# Side chains at the interface of a minibinder and a hydrogenase maturation protease

The starting design was a 64-residue minibinder whose two helices lay against a largely helical patch of a hydrogenase maturation protease from Rhodoblastus sp.

Target sequence: MKRPIVIGLGNPDRGDDAVGRVVAQILRSHAARRYDVVDAVGEATEILALLEGRENAMLVDACVSGAPAGTIHQIDLQFERAPDKDGAISSHGNGLAQAIGLARALDILPEHCLVYAIEAGAFEPGAAMTPAVAEAANRLVDRILAQLRD

Starting design: VTRREILEEFFRRLFADYQRREREARARAGIRDDGEDLEAEERRLLREFREAMRRLRRIRDRLD

Backbone model:
């Protein structure tokens, strides 16, 4: 049985686009014995390979959907489809949605699979992460740590 | 629709995406007249495609 996995998605050099990676970095420093934490660019087969064989997975990414920067969207894939038609949860194209669709079709999607998408405000190369997004990252870390203890 | 058919479709999609990106990279290089950037981009595209194919093949083998 593989441990629970947290996958931080994003580009570390592009402002708020790095937020999934930042959440993963903080989680990695707190308690690595109970779960795996992995950084990923977000290509569909990469994500699929990380999900395969897991019962519990959490994915963290940035999004642009029109909500204020720092808004945390939570999607429980046990009860919801990936929103490739309803709007962009991921700011990195369709890799996450493709991975989820393929995982469902192959019947290898983890039984408990959550997507956390943090609304981004800035993506310019070299830009610093905005304060609202940085605060959201810290709130999400606390939420994930609480969930992993249960 | 079988698991094999699902995987075969995704293999085809990976290859088609690789071919499209290769054509686009060559088109941009022709406009910019920058052959050195083209070679680097072509190597990156091929490596990414090979890595994606390897991952999908590994998943297929584990499901069999």
């Amino acid at each position: 049985m593989k441990r629970p996995i947290v996958i931080g998605l994003g580009n570390p050099d592009r402002g708020d686009d790095a937020v999934g990676r930042v959440v993963a970095q903080i989680l990695r420093s707190h308690a690595a014995r109970r779960y795996d934490v992995v950084d990923a660019v977000g290509e569909a087969t990469e994500i699929l390979a990380l999900l395969e064989g897991r019962e519990n997975a959490m994915l963290v990414d940035a999004c642009v959907s029109g909500a204020p920067a720092g808004t945390i969207h939570q999607i429980d894939l046990q009860f919801e489809r990936a929103p490739d038609k309803d709007g962009a949860i991921s700011s990195h194209g369709n890799g996450l949605a493709q991975a989820i669709g393929l995982a469902r079709a192959l019947d290898i999607l983890p039984e408990h699979c959550l997507v956390y998408a943090i609304e981004a405000g800035a993506f310019e190369p070299g830009a610093a992460m905005t304060p609202a997004v940085a605060e959201a990252a810290n709130r999400l870390v606390d939420r994930i740590l609480a969930q992993l203890r249960d | 629709v079988t698991r094999r058919e699902i995987l075969e479709e995704f293999f085809r999609r990976l290859f088609a995406d690789y071919q499209r990106r290769e054509r686009e990279a060559r088109a941009r290089a022709g406009i910019r007249d920058d052959g050195e950037d083209l070679e680097a981009e072509e190597r990156r595209l091929l490596r990414e495609f090979r890595e994606a194919m390897r991952r999908l093949r590994r998943i297929r083998d584990r499901l069999d």

On the binder's first helix, Arg3, Ile6 and Leu7 gathered around the target's Leu106, and Arg3 also hydrogen-bonded to its backbone. The binder's Phe10 rested on target Leu102, and its Leu14 on target Thr45. On the second helix, Ala52 met target Thr45, Ile59 covered target Leu48 and Ala49, and Leu63 reached target Leu106. The binder's Arg55 and Arg62 formed salt bridges with the target's Glu43 and Glu52, respectively.

All structures and binding changes here were predicted by computer, not measured. Each trial edited the working design, the best binder up to that point.

## Position 59 and the surroundings of target Thr45

In trial 1, Leu7→Ala/Ile59→Met was predicted to impair binding severely. The variant had no reliable placement on the target, so its contacts were unknown. Alanine probably reached less of target Leu106 than leucine had, while methionine put a more flexible chain where isoleucine had covered target Leu48 and Ala49.

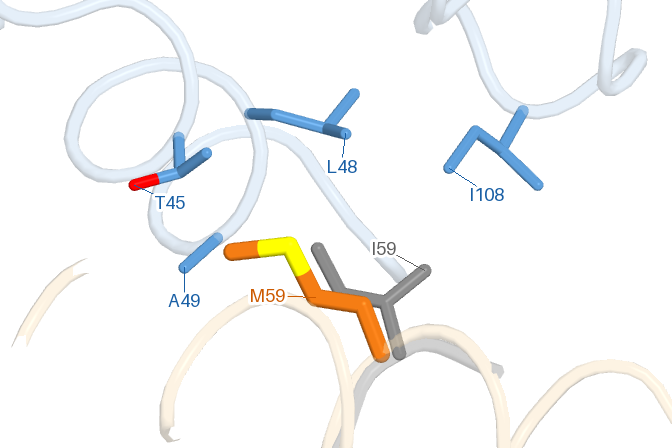
Ile59→Met overlaid on the earlier pose near target Thr45, Leu48, Ala49 and Ile108, with the old side chain gray, the new one orange and target residues blue. In every panel, a dashed line is a polar contact in that particular model; some don't hold up in repeat predictions, and the text doesn't count them.

Trial 2, Arg32→Asp/Asp37→Glu/Ala52→Ser/Ile59→Tyr, gave what was predicted to be a much weaker binder than the working design. No convincing pose emerged. Binder positions 32 and 37 had lacked steady contacts, so suspicion fell on the two new hydroxyl groups, which are costly to bury without hydrogen-bond partners.

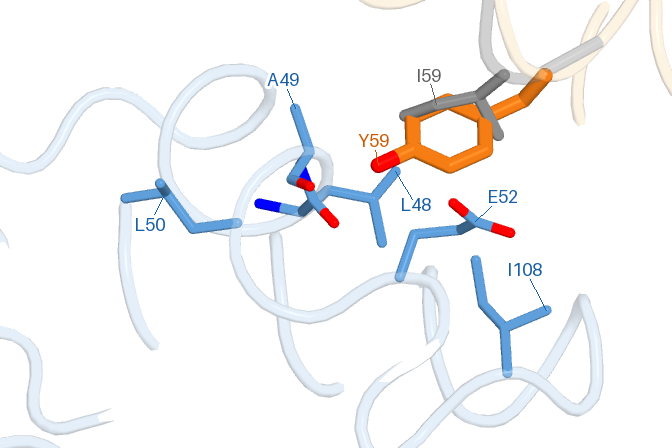
Ile59→Tyr overlaid on the earlier pose, with target Leu48, Ala49, Leu50, Glu52 and Ile108.

With Ala52→Gln/Arg55→Ile in trial 3, the modelled hold on the target was far looser, and the pose was uncertain. Arg55 had paired its charge with target Glu43 while lying along target Thr45 and Glu46. Isoleucine could not form that salt bridge, and glutamine may have crowded target Thr45.

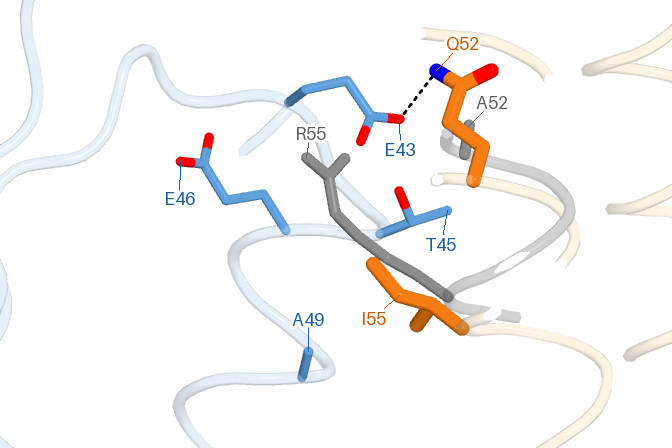
Arg55→Ile and Ala52→Gln, with target Glu43, Thr45, Glu46 and Ala49.

In trial 4, the computed interaction of Arg13→Asp/Leu14→Tyr lost much strength against the working design. Arg13 had made no steady contact, whereas Leu14 had rested on target Thr45. Tyrosine may have been too bulky there, though without a dependable pose this remained a guess.

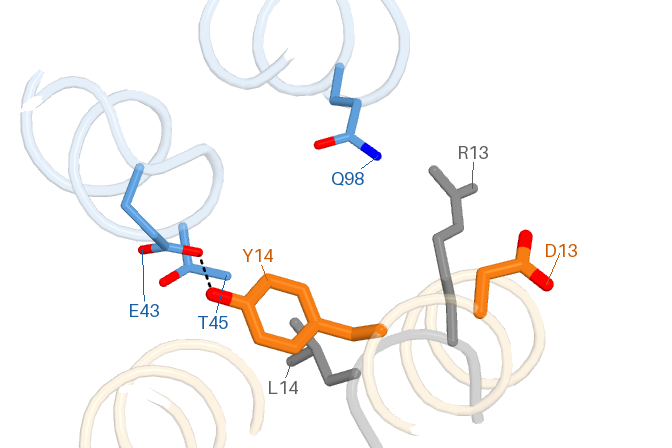
Leu14→Tyr and Arg13→Asp, with target Glu43, Thr45 and Gln98.

## The edges at target Glu52 and Leu106

Arg3→Tyr/Ala52→Phe/Ile59→Leu/Arg62→Glu, in trial 5, appeared highly detrimental to predicted binding. Four contacting residues changed together, and the binder found no clear position. One plausible cost was the charge reversal at 62, which would turn attraction to target Glu52 into repulsion.

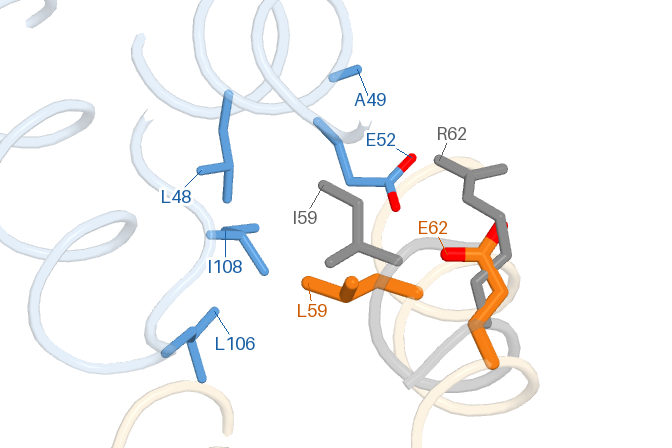
Ile59→Leu and Arg62→Glu overlaid on the earlier pose, with target Leu48, Ala49, Glu52, Leu106 and Ile108.

In trial 6, Arg3→Lys/Arg62→Lys was predicted to improve binding, and it became the working design. Lys3 kept both the packing and the backbone hydrogen bond with target Leu106. Lys62 kept the salt bridge to target Glu52, though it packed less against that residue and came near the like charge of target Lys2. Both edits preserved positive charge, but the contacts did not explain the gain.

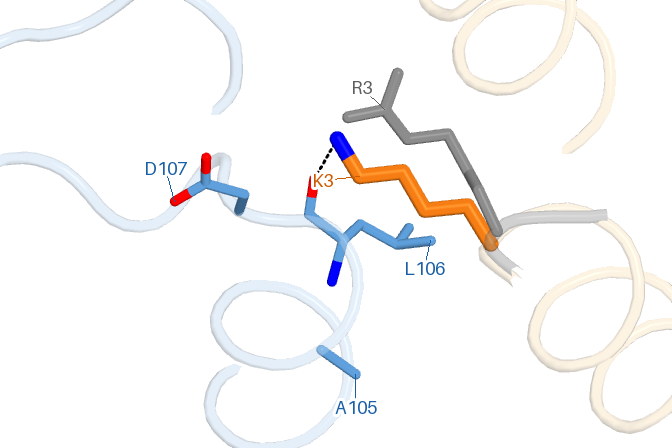
Arg3→Lys, with target Ala105, Leu106 and Asp107.

## The faces at target Leu102 and Leu48

The Phe10→His/Ala52→Ile variant of trial 7 was probably a far weaker binder than the working design, by prediction, and it had no trustworthy pose. Phe10 had been touching target Thr45 and Leu102. Histidine offered a smaller, more polar ring, while isoleucine added branched bulk beside target Thr45.

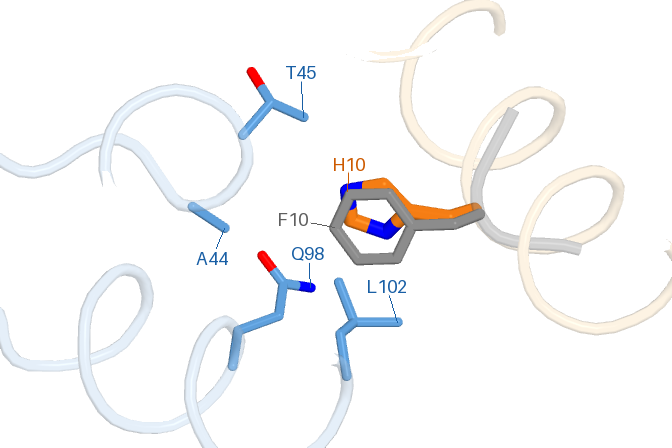
Phe10→His, with target Ala44, Thr45, Gln98 and Leu102.

Trial 8 brought Ile6→Val/Phe10→His/Arg54→Ala/Ile59→Phe, whose predicted hold was firmer, making it the new working design. Ile59 had by then touched only target Leu48, but Phe59 spread across target Leu48, Ala49, Glu52 and Ile108. His10 lay against target Gln98 and Leu102, Val6 kept target Ala105 but left Leu106, and position 54 still made no steady contact.

Elsewhere, the binder's Lys3 exchanged its backbone hydrogen bond for a salt bridge with target Asp107. Its Leu56 came onto target Thr45, while its Leu14 and Leu63 lost their packing. The broad reach of Phe59 was an attractive explanation for the gain, although no edit was isolated. Since histidine was tolerated here, Ala52→Ile became the likelier culprit in trial 7.

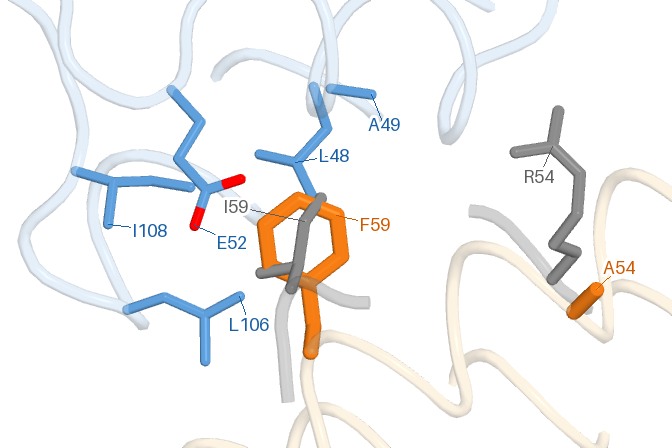
Ile59→Phe and Arg54→Ala, with target Leu48, Ala49, Glu52, Leu106 and Ile108.

## The binder's amino-terminal end and its neighbors

In trial 9, the modelled interaction of Lys3→Tyr/Leu7→Ala/Arg13→Ile/Ala52→Lys lost a great deal of strength, leaving no credible pose. Tyrosine could not replace the salt bridge to target Asp107, and alanine offered little to target Leu106. Binder positions 13 and 52 had only grazed the target, though a long lysine at 52 might not have fitted.

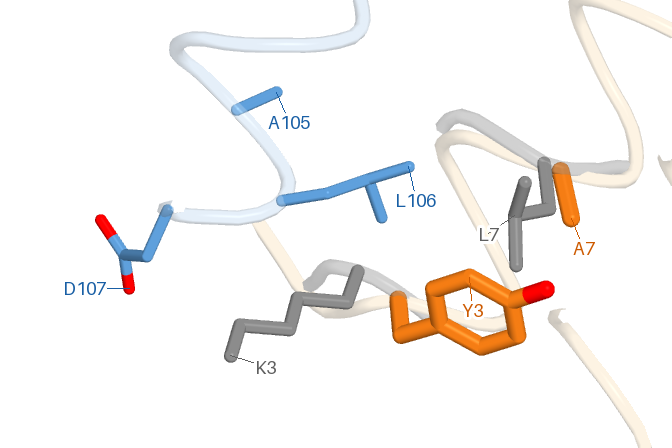
Lys3→Tyr and Leu7→Ala overlaid on the earlier pose, with target Ala105, Leu106 and Asp107.

Val1→Pro/Glu9→Gly, in trial 10, appeared inconsequential for predicted binding and was not carried forward. Neither position had steady contact with the target before or after, which probably explained the tolerance, even though glycine tends to destabilize helices.

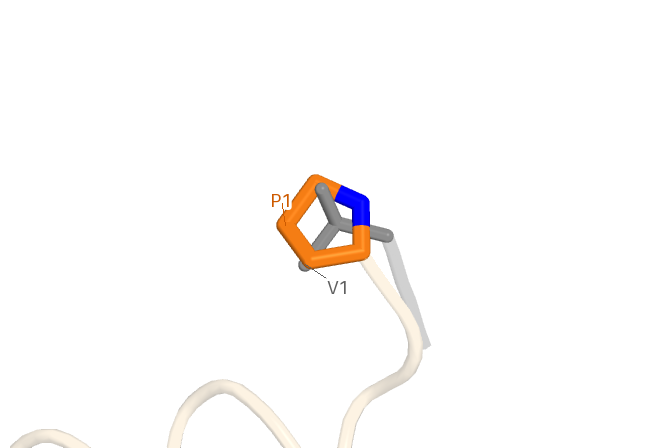
Val1→Pro, with no target residue close enough to be drawn.

In trial 11, Lys3→Glu/Val6→Asn/Leu7→Ile/Phe59→Tyr was expected to impair binding sharply. Its placement was unresolved. Glutamate would repel target Asp107, and asparagine put a polar group where valine had met target Ala105. Isoleucine reshaped the side chain facing target Leu106, while tyrosine added a hydroxyl to a ring with mostly nonpolar neighbors.

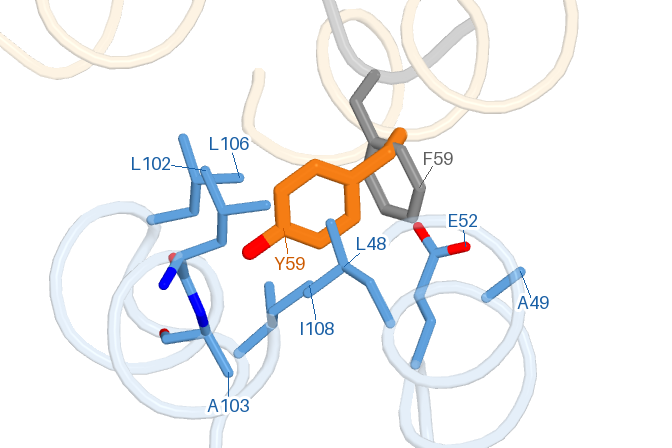
Phe59→Tyr overlaid on the earlier pose, with target Leu48, Ala49, Glu52, Leu102, Ala103, Leu106 and Ile108.

## Around the target's acidic residues

Trial 12, Arg13→Asn/Leu14→Ile/Ala52→Glu/Lys62→Tyr, produced a much weaker predicted binder with no settled pose. The first three positions had made only glancing contact. However, the binder's new Glu52 would bring negative charge near target Glu43, and Tyr62 could not keep the salt bridge to the target's own Glu52.

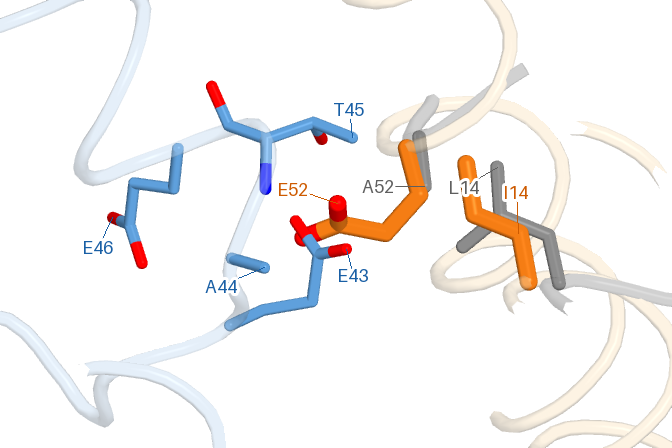
Ala52→Glu and Leu14→Ile overlaid on the earlier pose, with target Glu43, Ala44, Thr45 and Glu46.

With His10→Arg/Glu51→Ala in trial 13, the computed hold was far looser. Arg10 stayed on target Leu102 and gained a salt bridge to target Glu43, but lost the contact histidine had made with target Gln98. Position 51 stayed out of steady contact. Perhaps a compact ring suited this spot better than a long charged chain. An extra salt bridge did not guarantee a better design.

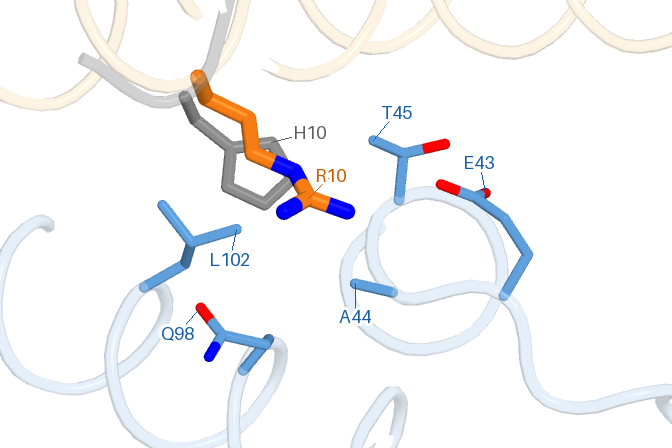
His10→Arg, with target Glu43, Ala44, Thr45, Gln98 and Leu102.

In trial 14, the predicted interaction of Lys3→Asn/His10→Phe/Arg55→Asn/Lys62→Ser lost much of the working design's strength, and no reliable pose remained. Phenylalanine had served at position 10 before. The likelier cause was the removal of all three positive charges that had paired with target Asp107, Glu43 and Glu52.

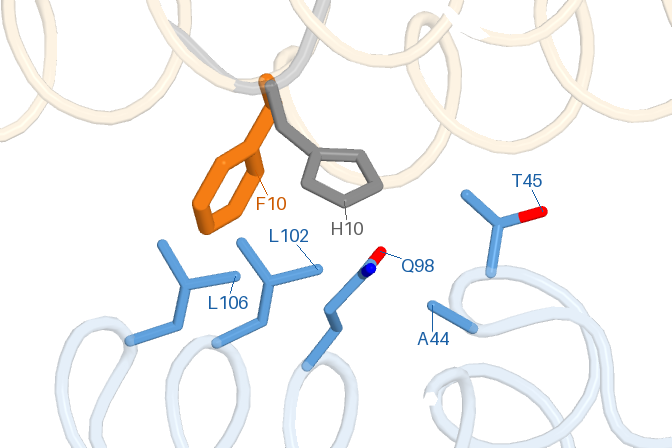
His10→Phe overlaid on the earlier pose, with target Ala44, Thr45, Gln98, Leu102 and Leu106.

## Contacts with target Leu106 and Thr45

Lys3→Ser/Leu56→His, in trial 15, appeared strongly detrimental to modelled binding, with the pose left in doubt. Serine lacked both the length to lie along target Leu106 and the charge to pair with target Asp107. Histidine replaced leucine's nonpolar contact with target Thr45 by a polar ring, so either edit could have mattered.

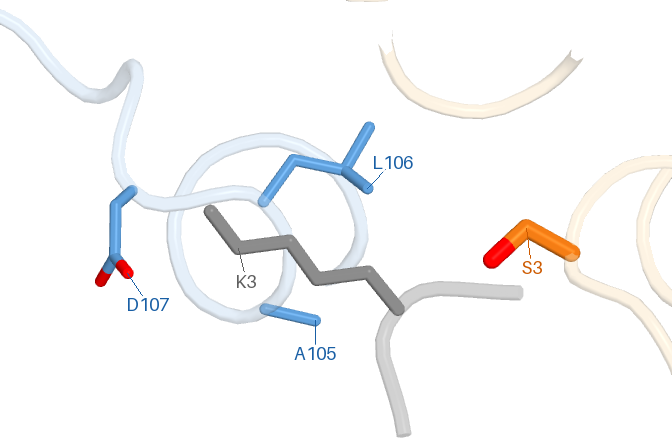
Lys3→Ser overlaid on the earlier pose, with target Ala105, Leu106 and Asp107.

In trial 16, Leu7→Gln/Arg55→Tyr was predicted to impair binding greatly, and it yielded no convincing placement. Glutamine put a polar amide where leucine had met target Leu106. Arg55 had supplied a salt bridge to target Glu43, a hydrogen bond to target Thr45 and packing on target Thr45 and Glu46, a combination tyrosine could not reproduce.

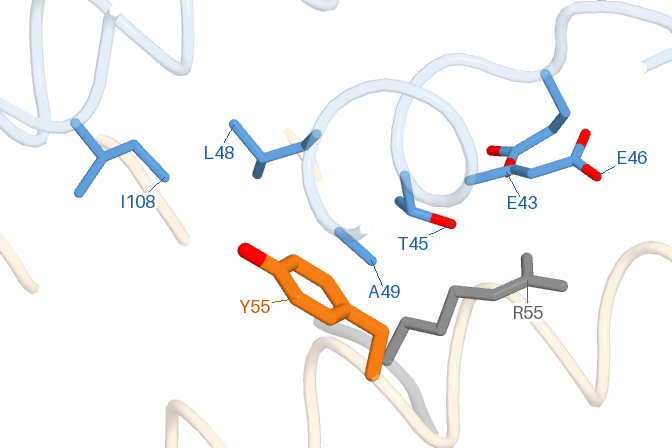
Arg55→Tyr overlaid on the earlier pose, with target Glu43, Thr45, Glu46, Leu48, Ala49 and Ile108.

## The whole interface

The best design came from trial 8 and carried Arg3→Lys/Ile6→Val/Phe10→His/Arg54→Ala/Ile59→Phe/Arg62→Lys. It was predicted to bind far better than the starting design, with a confidently modelled interface.

Final design: VTKREVLEEHFRRLFADYQRREREARARAGIRDDGEDLEAEERRLLREFREAMARLRRFRDKLD

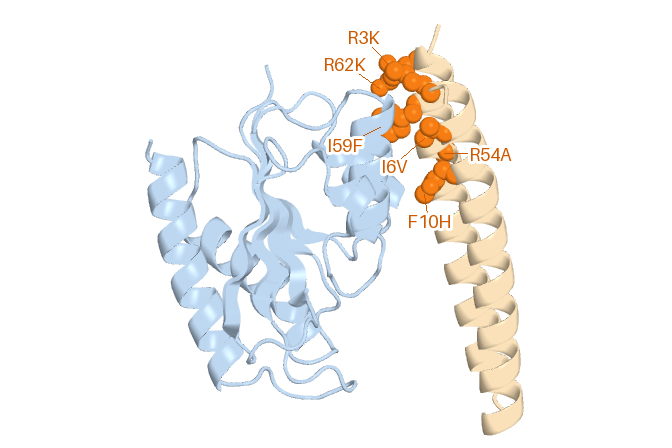
The final complex, with the target pale blue, the binder pale orange and the side chains that differ from the start as orange spheres.

The predictions favored a mostly nonpolar center bordered by positive charges, although every trial combined edits and single-position preferences remained inferences. In the center, the binder's Phe59 covered target Leu48, Ala49 and Ile108. Its Val6, Leu7 and Leu56 supplied aliphatic contacts to target Ala105, Leu106 and Thr45, respectively, and a compact ring at position 10 met target Gln98 and Leu102. At the border, the binder's Lys3, Arg55 and Lys62 paired with target Asp107, Glu43 and Glu52.

The changes to avoid, by these predictions, were neutralizing or reversing those three charges, shrinking Leu7, and placing polar groups at binder positions 6, 7, 56 or 59. Arginine at 10 was also disfavored, and every variant that replaced the binder's small Ala52 fared much worse.